The target is the Antirepressor protein C-terminal domain-containing protein from Pseudomonadaceae.

Target sequence: MNRTIREAAQVLGLRESALRAHLRRTKAVNNDGSLAAKHVGGGHLFMDARSRWVEQRKQYSHYAVLMVTEAGIAWLAAQLGVTVTITKHKDAAA

Starting antibody Fv, heavy chain (HC) then light chain (LC), each numbered sequentially: VH: EVQLVESGAEVKKPGSSVKVSCKASGGTFSDYDTTWVRQAPGQGLEWVGGFSPILGLTNYAQKFQGRVTITADESTSTAYMELTSLTSEDTAVYYCARSITDGEWAFGPWGQGTLVTVSS VL: DIQLTQSPSSLSASVGDRVTITCQASQDIDDYLNWYQQKPGKAPNLLIYDASNLQTGVPSRFRGSGSGTDFTFTISSLQPEDIATYYCQQSQYWRATFGQGTRLEIK

This is the structural model for those sequences.
Amino acid sequence: MNRTIREAAQVLGLRESALRAHLRRTKAVNNDGSLAAKHVGGGHLFMDARSRWVEQRKQYSHYAVLMVTEAGIAWLAAQLGVTVTITKHKDAAA
Amino acid sequence: EVQLVESGAEVKKPGSSVKVSCKASGGTFSDYDTTWVRQAPGQGLEWVGGFSPILGLTNYAQKFQGRVTITADESTSTAYMELTSLTSEDTAVYYCARSITDGEWAFGPWGQGTLVTVSS
Amino acid sequence: DIQLTQSPSSLSASVGDRVTITCQASQDIDDYLNWYQQKPGKAPNLLIYDASNLQTGVPSRFRGSGSGTDFTFTISSLQPEDIATYYCQQSQYWRATFGQGTRLEIK
Repeated sequence: MNRTIREAAQVLGLRESALRAHLRRTKAVNNDGSLAAKHVGGGHLFMDARSRWVEQRKQYSHYAVLMVTEAGIAWLAAQLGVTVTITKHKDAAA
Repeated sequence: EVQLVESGAEVKKPGSSVKVSCKASGGTFSDYDTTWVRQAPGQGLEWVGGFSPILGLTNYAQKFQGRVTITADESTSTAYMELTSLTSEDTAVYYCARSITDGEWAFGPWGQGTLVTVSS
Repeated sequence: DIQLTQSPSSLSASVGDRVTITCQASQDIDDYLNWYQQKPGKAPNLLIYDASNLQTGVPSRFRGSGSGTDFTFTISSLQPEDIATYYCQQSQYWRATFGQGTRLEIK
């Protein structure tokens, strides 16, 4: 199961801003929030290409969302020294 | 530039506790991770634990779990490490250190060290 | 736990020599490897962070390289003030681990 940074933070027991700060300080992401080149294809993080129709422009807008894999959750948990409990996605939000 | 100043040397009996302080000058306390590292005489460096204001977490090395408490007082820019149930194996110099801006858990400024001697 | 093994454990070299110290990690730590110098009676001092970045104020004769499991620290021209013990430290995990140290002496 792949997760957004918000979802990953919930599973790790962190605020989203804390997880993003951690990723910046460890240089897993560039200053603009994109995935650092050294982690491309590493199996923990990836950029998910997406598009959205923009009615004002009558065209698609293309963007990418930073995602965390199942292996990425375990990897981040080990880095931070936290225990992760994953039973169901919606239950992890508590 | 941040300077870390630790409390003075202490001589303790086995079974007692010690609380070492680490006062920071300059910078904000909440922007940096503080860590504690010890060094027994003639030995290498051993991580004791740390506190991250950004993560909102405190973490300890397994061997110290249950005996160490790391706290901070933001109003005085002072971190504390308390170690209980002391034995002679806890005789060491205890350092505080802070992370550098460009690296999490790369430790730039260090305190001068606090010698804790545990003898019966 | 990540184990870091430094080589050699000690060495003697002459002023002006090129000195090389290695650090091997028990698992891949990417470039999250730092180097410290500790002079007798003093606290450790950060020289290099994230394998190859020179800390502010550190002389350019100190260099680091490597990624994954194999890391190298080099002093290009040894100076008398470089007598110290050198430690590597991994920072991929919050629980820091240190190499056993390399004691450097001048002949």

The structures and the changes in binding described here are all a computational model's predictions; none has been observed in an experiment.

The first round tests D to Y at position 50 of the LC, in CDR-L2. In the parent, D50 forms a salt bridge with the target's K27. The predicted affinity conferred by this mutation trails the parent's by a wide margin, so the parent stands. The model finds no reliable placement for Y50. The likely cost is the lost negative charge opposite K27, which a neutral tyrosine cannot replace.

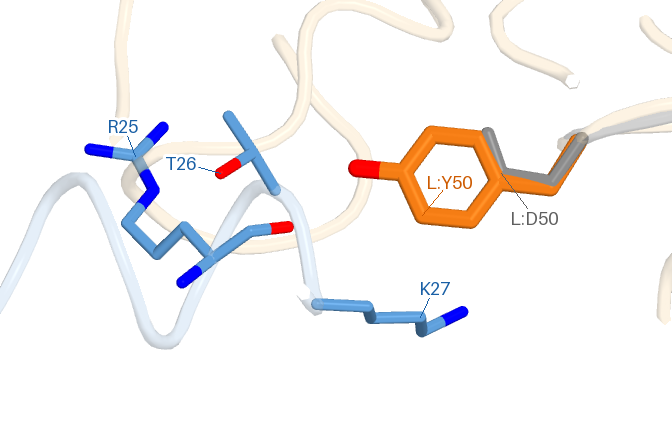
LC D to Y at position 50, laid onto the parent's pose, with the old side chain in gray, the new one in orange and the target's R25, T26 and K27 in blue. Only one of the repeated predictions is pictured each time, with dashes for its possible hydrogen bonds; the text counts only contacts that most of the models share.

The next round moves to CDR-H3 of the HC, with G to E at position 103. G103 makes only slight contact with the target's R25. Assuming the binder acquires this mutation, the complex is predicted to be less stable, and the parent is kept. E103 has no dependable modelled position. Its charge is opposite to that of R25, yet this does not rescue it; perhaps a spot occupied by glycine has little room for a side chain.

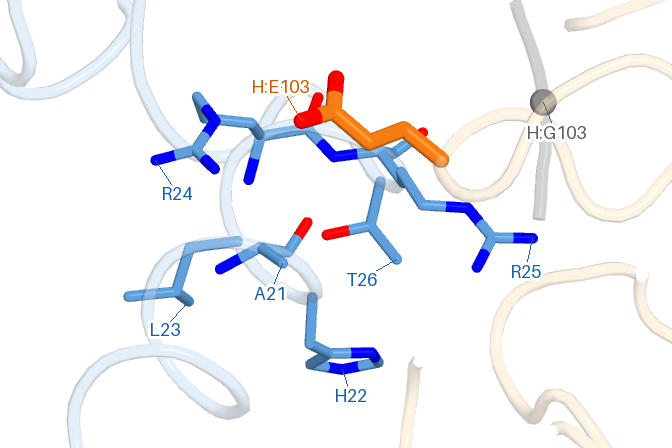
HC G to E at position 103, laid onto the parent's pose, with the target's A21, H22, L23, R24, R25 and T26.

In CDR-H2, the mutation is L to F at position 55 of the HC. L55 rests against the target's L80. In silico, the change should lower affinity for the target greatly, and the parent carries on unchanged. F55 cannot be placed with confidence. Phenylalanine is also hydrophobic, so its larger, flat ring is the more probable problem.

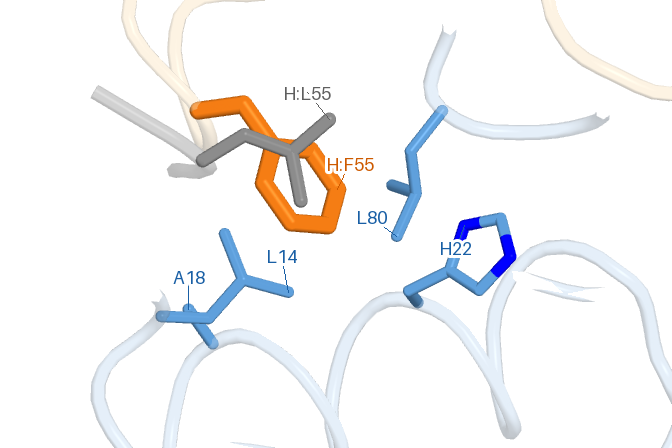
HC L to F at position 55, with the target's L14, A18, H22 and L80.

Position 103 of the HC returns, now with G to L. The parent residue is the same glycine, lightly touching the target's R25. The predicted affinity conferred by the leucine falls far below the parent's, and the mutation is dropped. L103 gets no trustworthy placement either. A charged and a greasy side chain have now both been predicted to do harm here, which fits a shortage of space better than a mismatch of chemistry.

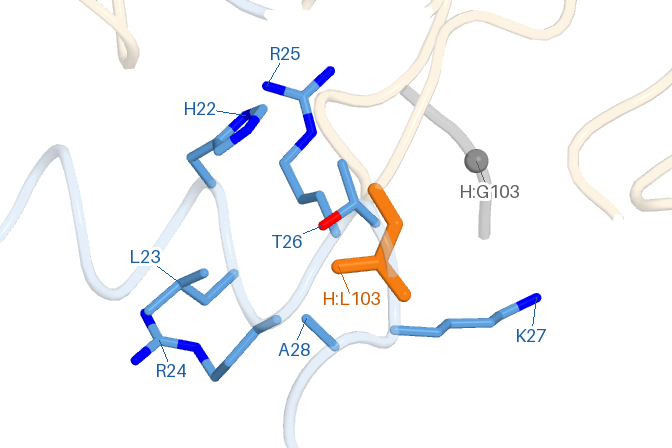
HC G to L at position 103, laid onto the parent's pose, with the target's H22, L23, R24, R25, T26, K27 and A28.

Two LC mutations come together: Y to M at position 32, in CDR-L1, and D to G at position 50. Y32 packs against the target's T26 and hydrogen-bonds to its backbone, while D50 holds the salt bridge with K27. Assuming the binder acquires both, the complex is predicted to be less stable, and the parent remains. Neither new residue is confidently positioned. The pair removes a polar aromatic side chain and a negative charge, and the round cannot say which loss weighs more.

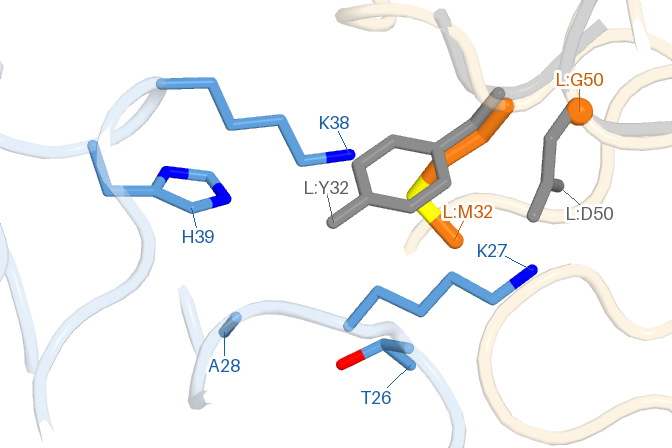
LC Y to M at position 32 and D to G at position 50, laid onto the parent's pose, with the target's T26, K27, A28, K38 and H39.

Another pair falls in CDR-H2 of the HC: I to L at position 54 and L to A at position 55. I54 lies against the target's R25, and L55 against L80. In silico, the pair should lower affinity for the target by a large amount, so neither is adopted. The model is unsure where either side chain goes. Alanine offers much less hydrophobic surface to L80, a plausible cost, though the effect of I54L is not separated from it.

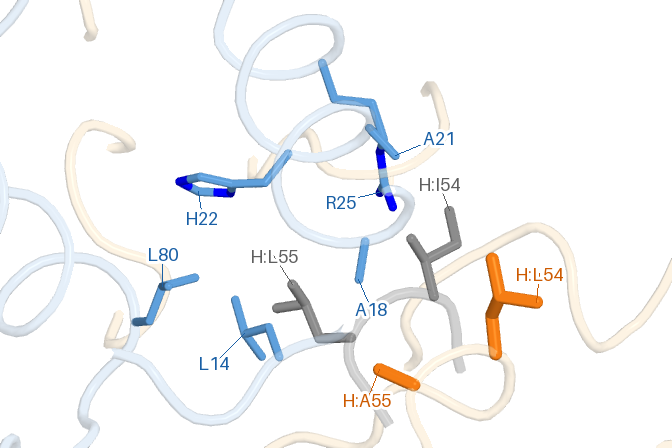
HC I to L at position 54 and L to A at position 55, laid onto the parent's pose, with the target's L14, A18, A21, H22, R25 and L80.

In CDR-L3, the mutation is Y to I at position 93 of the LC. Y93 packs on the target's A78 and Q79. The predicted affinity conferred by the isoleucine exceeds the parent's, and this design becomes the new parent. I93 keeps Q79 but gives up A78. Elsewhere, HC E104 gains a backbone-to-backbone hydrogen bond with R25 and LC D31 packs on K38, while HC I54 loses its packing on R25 and HC N59 its bond to the backbone of G81. This mixed tally does not clearly explain the gain; a smaller side chain may simply let the surroundings settle better.

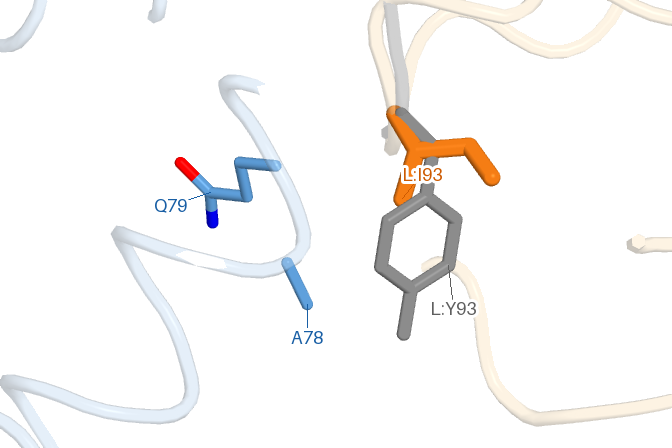
LC Y to I at position 93, with the target's A78 and Q79.

The following round joins P to Q at position 53 of the HC, in CDR-H2, with Q to R at position 92 of the LC, in CDR-L3. P53 grazes the target's R15; Q92 lies lightly against W75 and Q79. Assuming the binder acquires both, the complex is predicted to be less stable, and the parent with I93 is retained. Q53 still only grazes R15, yet R92 packs on W75 and gains a backbone hydrogen bond to Q79. The contacts therefore do not explain the loss. One possibility is that arginine adds positive charge facing a site already rich in arginine and lysine.

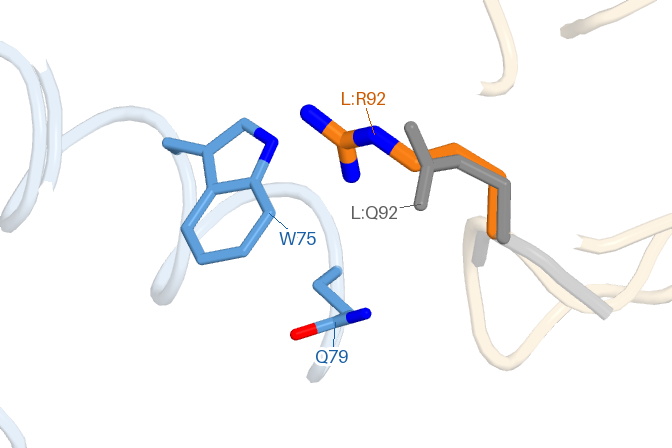
LC Q to R at position 92, with the target's W75 and Q79.

E to M at position 104 of the HC, in CDR-H3, comes next. E104 has a salt bridge and a backbone-to-backbone hydrogen bond with the target's R25, a hydrogen bond to H22, and packing on both. In silico, the mutation should lower affinity for the target, and it is not carried forward. M104 packs on T26 and Q79 instead. In this setting, those contacts probably do not repay the loss of charge pairing with R25.

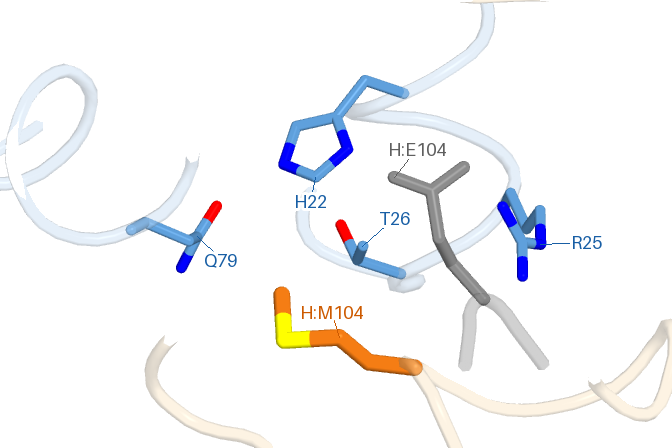
HC E to M at position 104, with the target's H22, R25, T26 and Q79.

Two HC mutations follow: Y to P at position 32, in CDR-H1, and D to E at position 102, in CDR-H3. Y32 has slight contact with the target's R25, and the backbone of D102 hydrogen-bonds to K27. The predicted affinity conferred by the pair trails the parent's, so both are set aside. E102 preserves the bond to K27, while P32 has no lasting contact with the target. The contacts show little reason for the drop; proline's rigidity may disturb its loop, but the pair is not resolved.

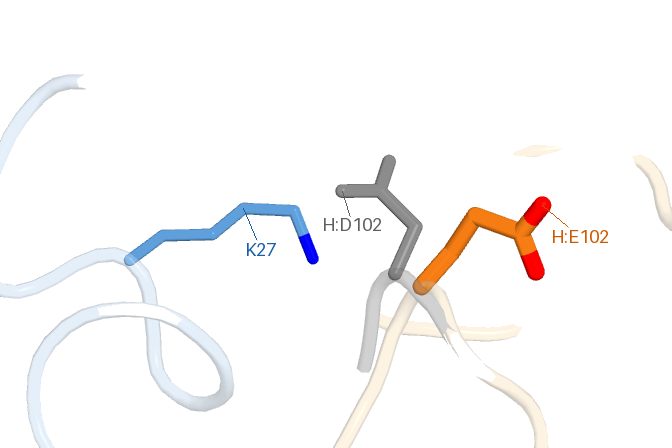
HC D to E at position 102, with the target's K27.

The HC then takes I to M at position 54 and I to Q at position 100, in CDR-H2 and CDR-H3. In the current parent, I54 makes a backbone hydrogen bond to the target's R15, and I100 sits loosely by R25. Assuming the binder acquires both, the complex is predicted to be much less stable, and the parent holds. Neither replacement has a clear modelled position. Glutamine swaps a hydrophobic side chain for a polar one, which may contribute, but the two effects cannot be told apart.

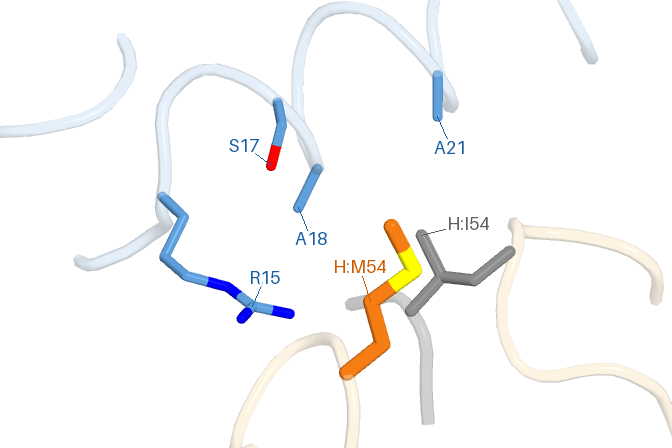
HC I to M at position 54, with the target's R15, S17, A18 and A21.

On the LC, D to E at position 31 probes CDR-L1. D31 packs on the target's K38 and forms a salt bridge with it. In silico, this mutation should lower affinity for the target sharply, and the aspartate stays. The model cannot settle E31. The charge is unchanged, so the longer side chain is the likely fault.

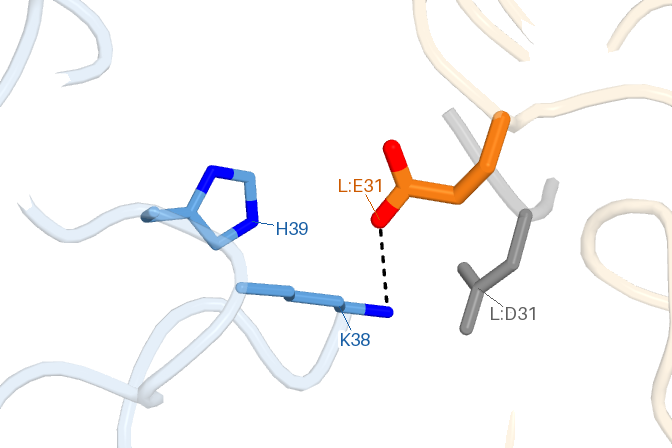
LC D to E at position 31, with the target's K38 and H39.

N to M at position 59 of the HC is tried in CDR-H2. The side chain of N59 hydrogen-bonds to the backbone of the target's L80. The predicted affinity conferred by the methionine is far lower than the parent's, and the parent is unchanged. M59 lacks a confident placement. Its nonpolar side chain is poorly suited to replace asparagine's hydrogen bond, a reasonable explanation for the loss.

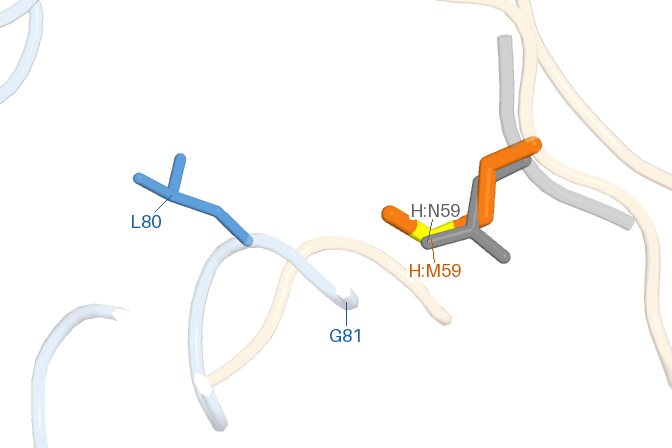
HC N to M at position 59, laid onto the parent's pose, with the target's L80 and G81.

Two more HC mutations are combined: D to W at position 33, in CDR-H1, and L to M at position 55. D33 forms a salt bridge with the target's R25, and L55 packs on A18 and L80. Assuming the binder acquires both, the complex is predicted to be far less stable, and the parent is retained. Neither side chain is placed reliably. Tryptophan removes the negative charge facing R25, a likely cost, but the share owed to M55 is unknown.

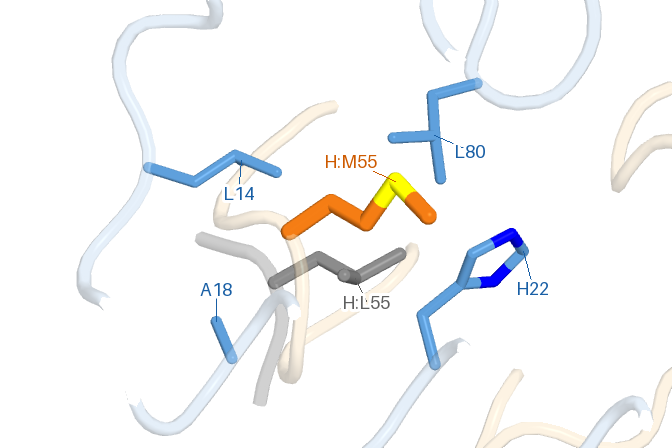
HC L to M at position 55, laid onto the parent's pose, with the target's L14, A18, H22 and L80.

T to N at position 101 of the HC is a small change in CDR-H3. T101 only brushes the target's R25. In silico, the mutation should lower affinity for the target by a large margin, and threonine is kept. N101 still only brushes R25. Nearby, HC D102 gains packing on K27, while HC N59 loses its hydrogen bond to the backbone of L80. That lost bond fits the direction of the result, but hardly accounts for its size.

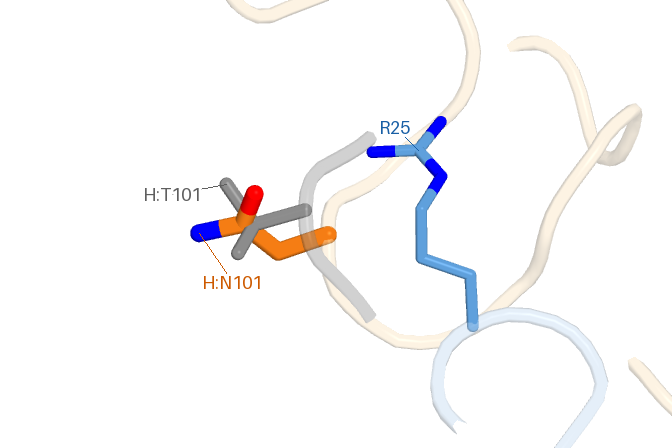
HC T to N at position 101, with the target's R25.

E to M at position 104 of the HC reappears, now joined by D to V at position 30 of the LC, in CDR-L1. E104 has its salt bridge and hydrogen bonds with the target's R25 and H22; D30 lies lightly against H39 and W75. The predicted affinity conferred by the pair exceeds the parent's, and both mutations are adopted. M104 now packs on R25 and T26, and V30 on K38 and H39. HC L55 also reaches H22, the backbone of HC G103 bonds to R25, and LC Q92 packs on W75, although HC D33 loses its salt bridge with R25. Added hydrophobic packing may outweigh the lost charge pairs. Since E104M alone is predicted to weaken binding, V30 seems to matter, but it is never tested alone.

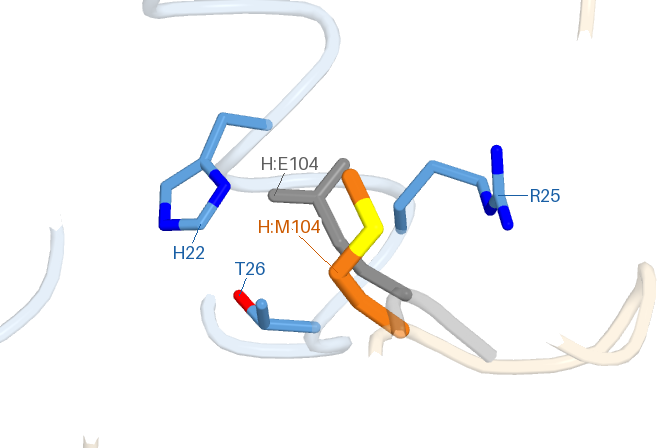
HC E to M at position 104, with the target's H22, R25 and T26.

The overall best design is this one, carrying LC Y93I, LC D30V and HC E104M. It is predicted to bind far better than the starting antibody, through an interface modelled with moderate confidence.

Sequence of the best design, HC then LC: VH: EVQLVESGAEVKKPGSSVKVSCKASGGTFSDYDTTWVRQAPGQGLEWVGGFSPILGLTNYAQKFQGRVTITADESTSTAYMELTSLTSEDTAVYYCARSITDGMWAFGPWGQGTLVTVSS VL: DIQLTQSPSSLSASVGDRVTITCQASQDIVDYLNWYQQKPGKAPNLLIYDASNLQTGVPSRFRGSGSGTDFTFTISSLQPEDIATYYCQQSQIWRATFGQGTRLEIK

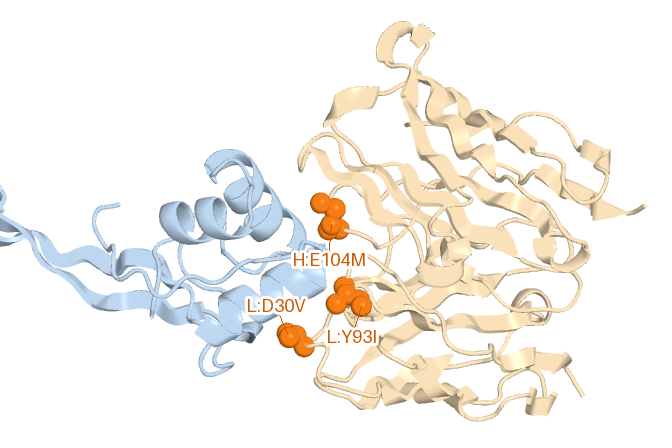
The whole complex, target in pale blue and binder in pale orange, with the side chains that differ from the starting design as orange spheres.

For this target, the predictions favor an LC that answers its lysines with short acidic side chains: D50 facing K27 and D31 facing K38. Even lengthening D31 to glutamate is expected to cost a great deal. Y32 beside them supplies aromatic packing and hydrogen bonding around T26 and H39, though its replacement was only modelled together with the loss of D50. At position 93, isoleucine is favored over tyrosine against Q79.

On the HC, L55 fills a hydrophobic patch of A18, H22 and L80. Phenylalanine is predicted to be harmful there; alanine and methionine also appear in poor designs, but always beside another mutation. N59 should keep a side chain able to hydrogen-bond to the backbone of L80. G103 is best left as glycine, and T101 left alone, even though its contacts do not show why.

Position 104 depends on its surroundings: glutamate suits R25 and H22 when LC D30 is present, whereas methionine is favored in company with V30. The salt bridge from HC D33 to R25 is absent from the best model, so it may not be essential, but replacing D33 with tryptophan remains unresolved. The predictions advise against giving up the acidic partners of K27 and K38, crowding G103, or judging a mutation by its new contacts alone, as the pair containing LC Q92R shows.